The target is a NUDIX domain-containing protein from Natrialbaceae.

Target sequence: MADQSVDDIGSSDTASRANAHAQASVRGLIEDDGRYLVLKHDMPSGPIWGVPGGRATVGENPRAAVAREVFEETRLEVDVGDPLEAFSYTWAGGEKGVVSVIFECTCVGGDLDIEANTDSSEPITAARWLEPDAVDDVPMEGALRRLIRNR

Starting binder: GEEEREATENMIYLMDLMIWGYRKFVEENPNFYSSEAAEEFKEIFEDLAEQAKATLEEMEANGEEDTLLYKMLKKAYDEILKILEKLN

Modelled complex:
């Protein structure tokens, strides 16, 4: 009976590598009148503020993905500019990694409405237009904090 | 077809973006190669290389090696392979 578990253990190196993956993510730093949009995400480890965006895959142009995710999460329409910054993090106890690229974005339309977002997998519970000198008011990733502070 | 061309163009755009991100990390982080970020980039590049290789092989089977699209994908693929050598 226990012979099957020994065979599974024998393939553990391959299984751990096959189960590990990292995802590319694209996000938008949206500027309006010298302020930058940040969104409160309720994560298992506590709330953290970030910028709108999501997974990037080979099936979609990355700039189009930024614009789509921004609209879905905020109802804002943006022009997507150049990439500004890249950062990396892990979650789920180190089992899932992310490389995220933040694009410069300019708001060109729409009215902010985070309540229209129906994606419950990353709940957005607040939004704030943050001035660069206020970046220490909320918890956020260091690379993002530094990017906004230096705007 | 047009859908296949757009999918390949989108793959190249993502590959170029990840190459850009890698170079920015290396430039800005003197300990990059011993960091968690290096492992995350390695995993992303391995996945992108596998997908690009499959597309290149399909294009080769269809006689498309002389197209601009093939040459662009091949260039990005070769650059990713060079990066992976550094990440091993």
């Amino acid at each position: 009976m226990a012979d099957q578990s020994v065979d599974d253990i024998g393939s553990s190196d391959t299984a751990s590598r096959a189960n590990a993956h990292a995802q590319a993510s694209v996000r938008g730093l949206i500027e309006d009148d010298g302020r930058y949009l940040v969104l409160k995400h309720d994560m298992p480890s506590g709330p953290i503020w970030g910028v709108p965006g999501g997974r990037a895959t080979v099936g979609e142009n990355p700039r189009a993905a930024v614009a789509r995710e921004v609209f879905e999460e905020t109802r804002l329409e943006v022009d997507v500019g150049d990439p500004l910054e890249a950062f990396s993090y892990t979650w789920a106890g180190g089992e899932k990694g992310v490389v995220s690229v933040i694009f410069e974005c300019t708001c060109v339309g729409g009215d902010l409405d985070i309540e229209a977002n129906t994606d419950s997998s990353e709940p957005i519970t607040a939004a704030r237009w943050l001035e660069p000198d206020a970046v220490d008011d909320v918890p956020m990733e260091g690379a993002l904090r530094r990017l906004i502070r230096n705007r | 077809g047009e859908e296949e061309r757009e999918a390949t163009e989108n793959m190249i755009y993502l590959m170029d973006l990840m190459i850009w991100g890698y170079r920015k990390f290396v430039e800005e982080n003197p300990n990059f190669y011993s960091s968690e970020a290096a492992e995350e980039f390695k995993e992303i590049f391995e996945d992108l290389a596998e997908q690009a290789k499959a597309t290149l092989e399909e294009m080769e089977a269809n006689g498309e090696e002389d197209t601009l699209l093939y040459k662009m994908l091949k260039k990005a693929y070769d650059e990713i392979l060079k990066i992976l050598e550094k990440l091993n």

All structures and binding changes described here come from computation, not from experiment.

The first candidate puts methionine in place of Leu14, which sits in the binder's first helix against the target's Ala56, Thr57, Val58 and Pro62. Predicted binding is about the same, and the starting design remains the baseline. The binder docks differently, however, with Met14 on the target's Tyr89, so the tie says little about whether methionine fits the original site.

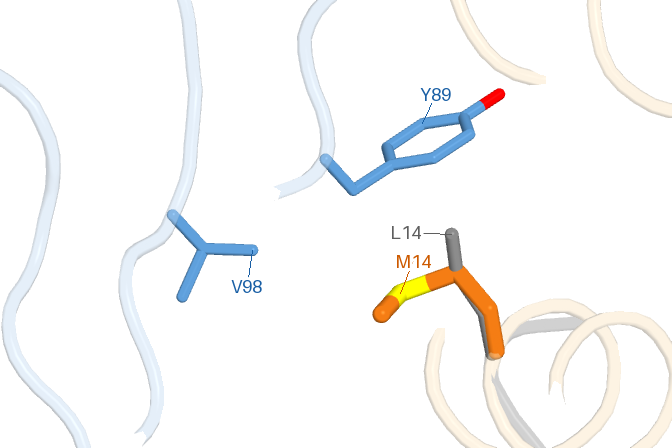
Methionine in place of Leu14 near target Tyr89 and Val98, with the old binder overlaid on the new pose; close-ups show the old side chain in gray, the new one in orange and target residues in blue. Only one of the repeated predictions is pictured each time, with dashes for its possible hydrogen bonds; a bond that most other predictions lack is treated as absent in the text.

Next comes isoleucine in place of Glu36, a second-helix residue that only grazes the target's Thr90. The mutation leaves predicted binding essentially unchanged and is set aside. Ile36 finds no lasting partner, although the binder's Glu40 gains a hydrogen bond to target Ser88. The glutamate at 36 probably contributes little here.

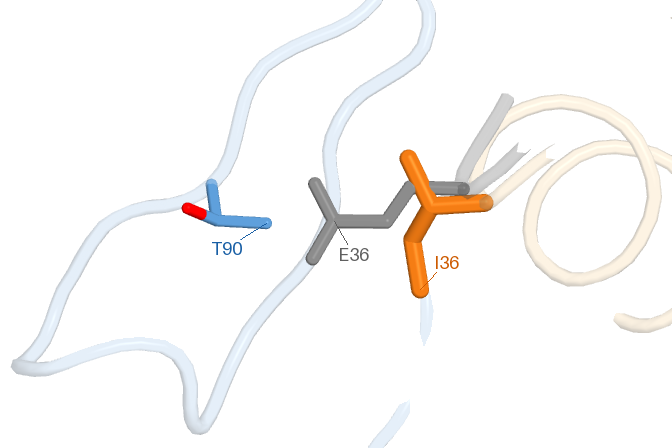
Isoleucine in place of Glu36, with target Thr90.

One position along, a candidate has glycine in place of Ala37, which brushes the target's Ser88. It is predicted to bind about as tightly as the baseline, which stays. The light contact disappears and the binder shifts, suggesting that this methyl group is dispensable.

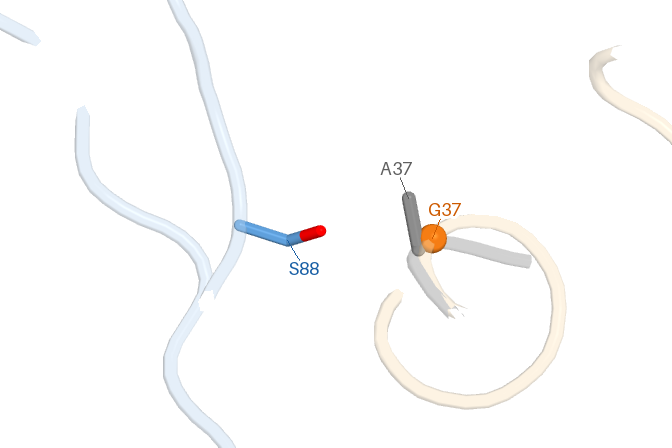
Glycine in place of Ala37, with target Ser88.

Back on the first helix, the mutation is histidine in place of Tyr13, whose ring rests on the target's Pro62. Predicted binding is much stronger, and this candidate becomes the baseline. His13 rests on the same proline, so the contacts do not explain the gain. The smaller, more polar ring may simply be easier to accommodate there.

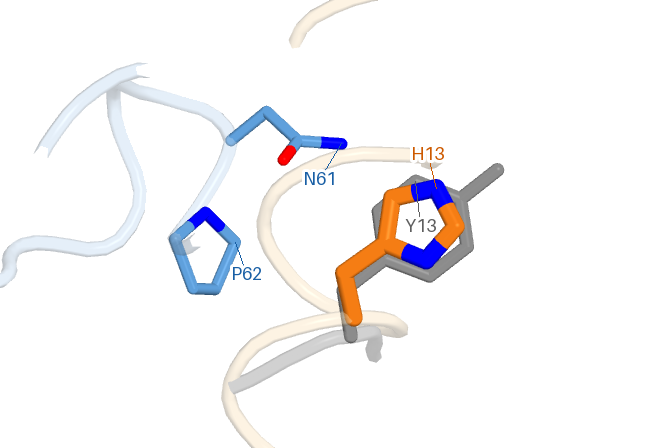
Histidine in place of Tyr13, with target Asn61 and Pro62.

The following candidate carries methionine in place of Leu48, a second-helix residue in faint contact with the target's Val58. It is predicted to bind more weakly, so leucine stays. Met48 has no consistent contact with the target. So small a loss hardly accounts for the result; leucine may also help hold the binder's own helices in position.

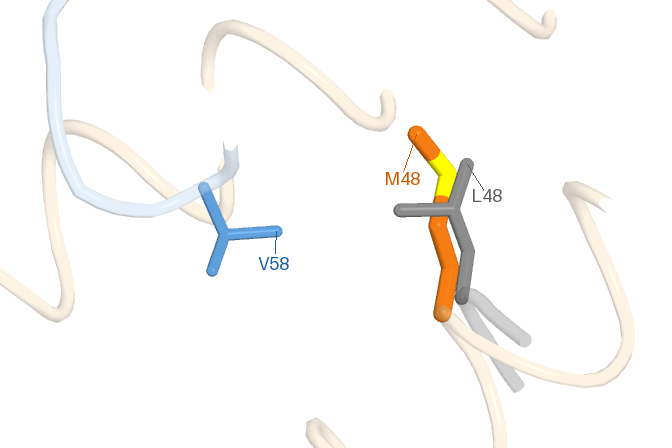
Methionine in place of Leu48, with target Val58.

Leu17, on the first helix, nestles among the target's Pro62, Pro83, Val101 and Phe103. Glutamine in place of Leu17 is predicted to diminish binding and is not kept. The binder adopts another pose, in which Gln17 only skims target Asp3, Val6 and Met43. The likely reason is that a polar amide is poorly suited to burial among hydrocarbon side chains, which offer it no hydrogen bonds.

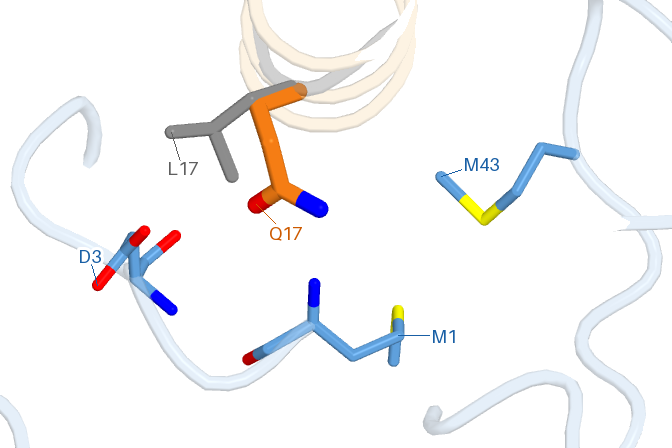
Glutamine in place of Leu17 near target Met1, Asp3 and Met43, with the old binder overlaid on the new pose.

Another candidate has glycine in place of Leu17, removing the side chain from that same hydrophobic cluster. Predicted binding is far weaker, and the baseline holds. Again the binder settles differently, with Gly17 just reaching target Val6. Both results suggest that the original pose needs nonpolar bulk here, and glycine's flexibility may also loosen the helix.

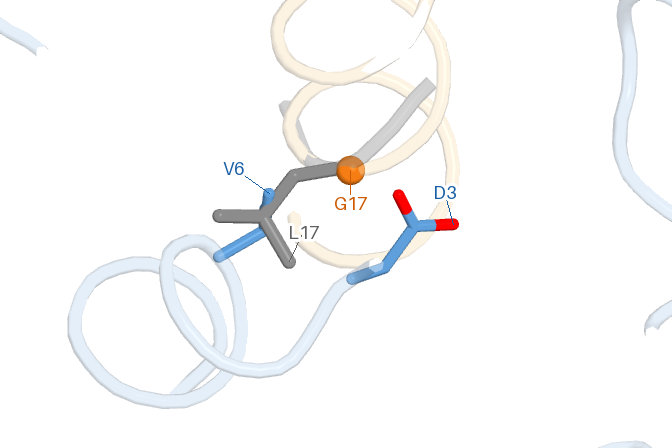
Glycine in place of Leu17 near target Asp3 and Val6, with the old binder overlaid on the new pose.

On the second helix, valine in place of Glu43 changes a residue that lies against the target's Ala22. There is no clear change in predicted binding, so glutamate remains. Val43 touches both Ala22 and His21 of the target, but the added contact on this loop seems to be worth little.

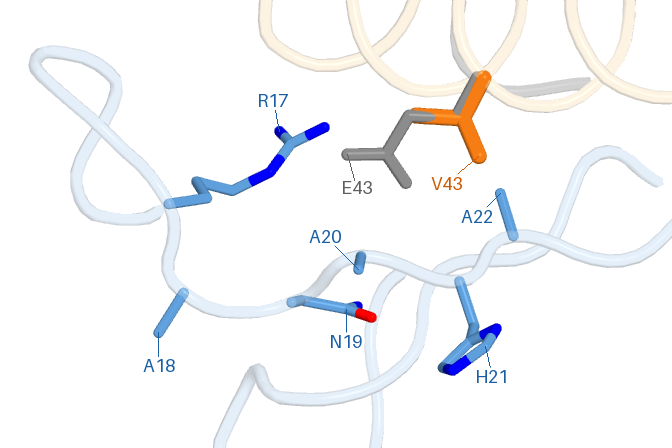
Valine in place of Glu43, with the target stretch from Arg17 to Ala22.

Its neighbor Ile44 covers the target's Ala22, Gln23, Ala24 and Val99. With lysine in place of Ile44, the candidate is predicted to bind much more weakly and is dropped. The binder takes up a different position, with Lys44 against target Trp91. Burying a charge on the largely nonpolar strand surface that isoleucine covers is probably too costly.

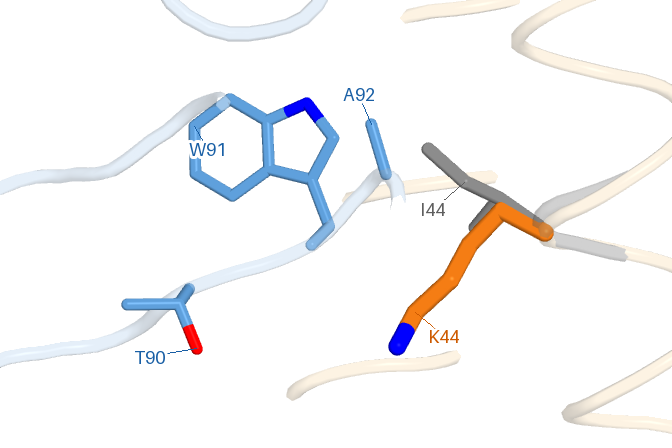
Lysine in place of Ile44 near target Thr90, Trp91 and Ala92, with the old binder overlaid on the new pose.

The next mutation is alanine in place of Gly21, a first-helix residue that makes only glancing contact with the target's Ala86. It is predicted to boost binding and joins His13 in the baseline. Ala21 lightly touches Ala86, Val99 and Val101, and the binder's Lys24 picks up a salt bridge to target Glu85, one also present in the starting design. The methyl group plausibly fills a small gap, and alanine favors a helix more than glycine does.

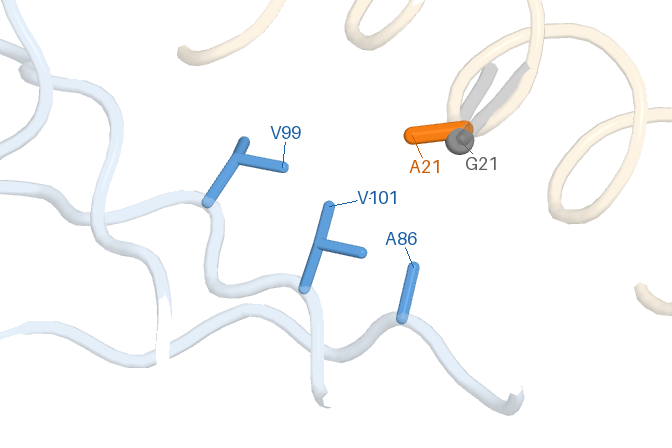
Alanine in place of Gly21, with target Ala86, Val99 and Val101.

Lys24 both leans on the target's Glu85 and forms that salt bridge with it. Arginine in place of Lys24 gives much the same predicted binding, and lysine is retained. Arg24 keeps the bridge but not the close packing, so either positive side chain appears to serve.

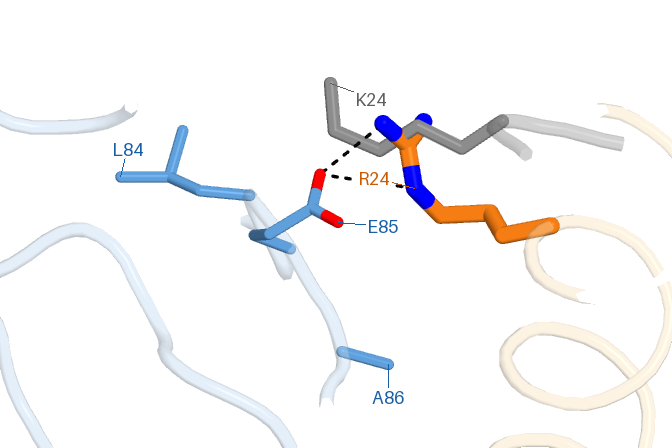
Arginine in place of Lys24, with target Leu84, Glu85 and Ala86.

A charge reversal follows, with lysine in place of Glu36, which still just grazes the target's Thr90. Predicted binding holds level, and the baseline is unchanged. Lys36 lies against Thr90 and donates a hydrogen bond to the backbone of target Gly94. At the rim of the interface, such a bond may gain little over bonding to water.

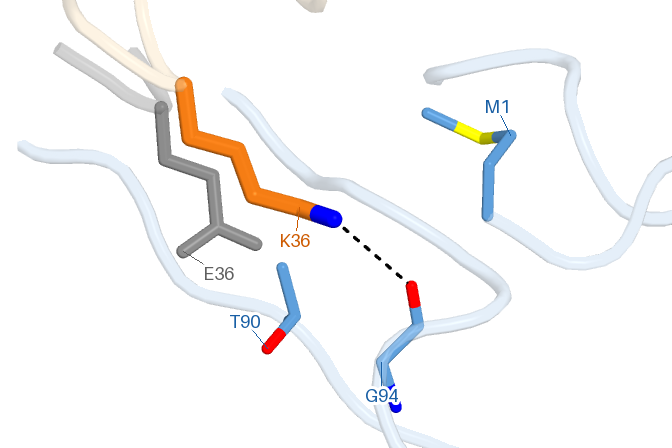
Lysine in place of Glu36, with target Met1, Thr90 and Gly94.

A helical turn away, a candidate has leucine in place of Glu40, which contacts the target's Ala22 and Gly97. This one is predicted to bind more tightly and becomes the baseline, with His13 and Ala21 carried along. Leu40 keeps those contacts and extends to Thr90 and Val99, while the binder's Glu36 gains a hydrogen bond to Thr90. A hydrophobic side chain likely suits this mostly nonpolar patch better than a carboxylate, which must shed water to sit there.

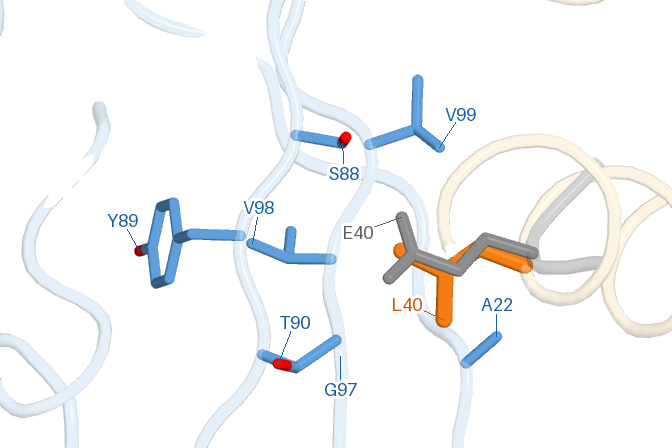
Leucine in place of Glu40, with target residues including Ala22, Thr90, Gly97 and Val99.

Isoleucine in place of Leu17 revisits the residue seated among the target's Pro62, Pro83, Val101 and Phe103. The candidate is predicted to bind about equally well, and leucine stays. Ile17 loses Pro83 but keeps the rest, and the binder's Met18 now reaches target Val99. Set beside glutamine and glycine, this suggests that hydrophobic bulk matters more here than exact branching.

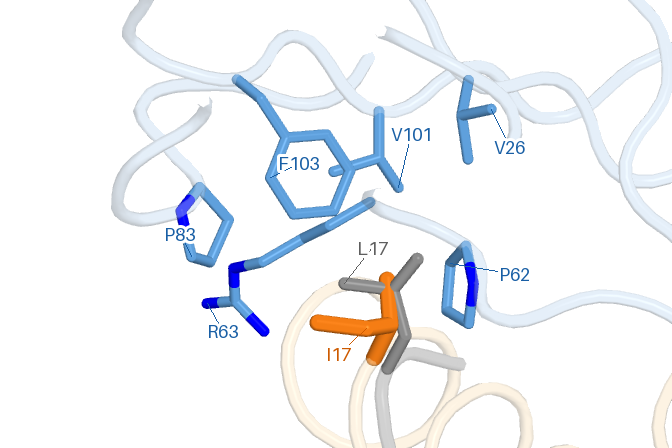
Isoleucine in place of Leu17, with target residues including Pro62, Pro83, Val101 and Phe103.

Arginine in place of Lys24 comes up again, now alongside Leu40, with the lysine still resting on and charge-paired with the target's Glu85. Predicted binding again scarcely moves, and the mutation is not adopted. Arg24 preserves the salt bridge, which may be what counts here. The binder's Asn10 loses its packing and backbone hydrogen bond with target Gly59, at no evident net cost.

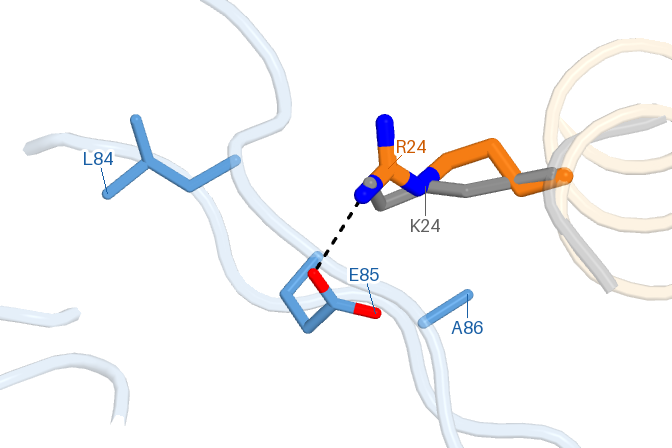
Arginine in place of Lys24 in the Leu40 design, with target Leu84, Glu85 and Ala86.

Valine in place of Glu43 also returns. In the current baseline, the glutamate touches the target's Ala20 and Ala22 and hydrogen-bonds to the Ala22 backbone. The mutation is predicted neither to boost nor to diminish binding, so glutamate stays. Val43 keeps only the packing against Ala22, which implies that the hydrogen bond is not essential.

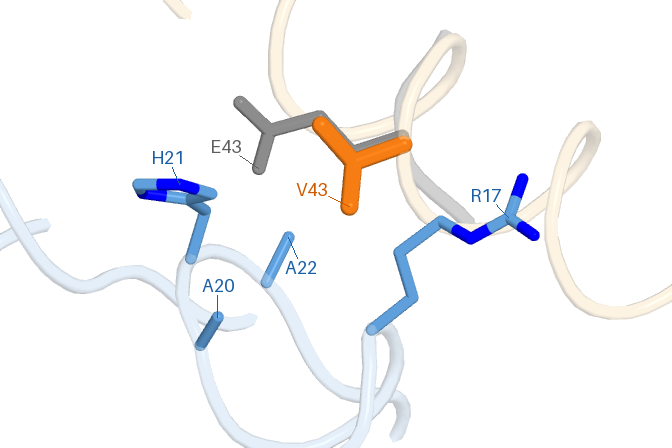
Valine in place of Glu43 in the Leu40 design, with target Arg17, Ala20, His21 and Ala22.

The best design overall combines His13, Ala21 and Leu40. It is predicted to bind much more tightly than the starting binder, and its interface is modelled with confidence.

Final binder: GEEEREATENMIHLMDLMIWAYRKFVEENPNFYSSEAAELFKEIFEDLAEQAKATLEEMEANGEEDTLLYKMLKKAYDEILKILEKLN

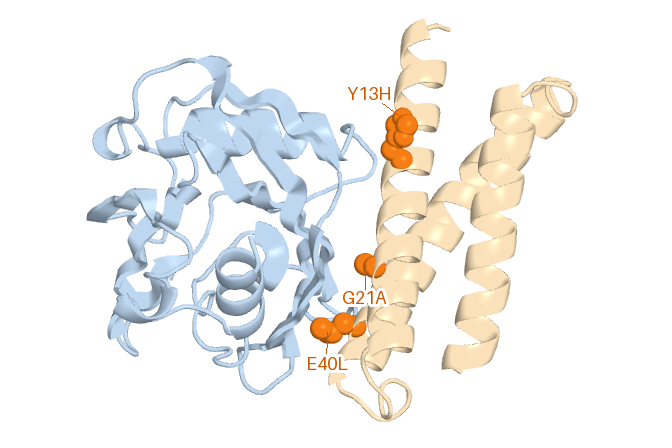
The final complex, with the target in pale blue, the binder in pale orange and the side chains that differ from the start as orange spheres.

For this target, the predictions favor a binder whose two helices lay hydrophobic side chains across the strands and adjoining loops. Binder position 17 needs nonpolar bulk, leucine or isoleucine, against the target's Pro62, Val101 and Phe103. Position 44 favors isoleucine over lysine, and position 40 leucine over glutamate, both by target Ala22 and Val99. Alanine is preferred to glycine at 21, leucine to methionine at 48, and histidine strongly to tyrosine at 13, beside target Pro62.

The modelled interface also includes the binder's Leu14 on the target loop around Val58, Trp20 along target Pro83 to Glu85, and Phe25 and Phe41 on the strands, though these trials do not establish what those side chains contribute. Lysine and arginine at 24 pair comparably with target Glu85, and positions 36, 37 and 43 tolerate the changes tried without gaining from them. Above all, the predictions argue against a polar or missing side chain at 17 and a positive charge at 44, which both weaken modelled binding and displace the binder.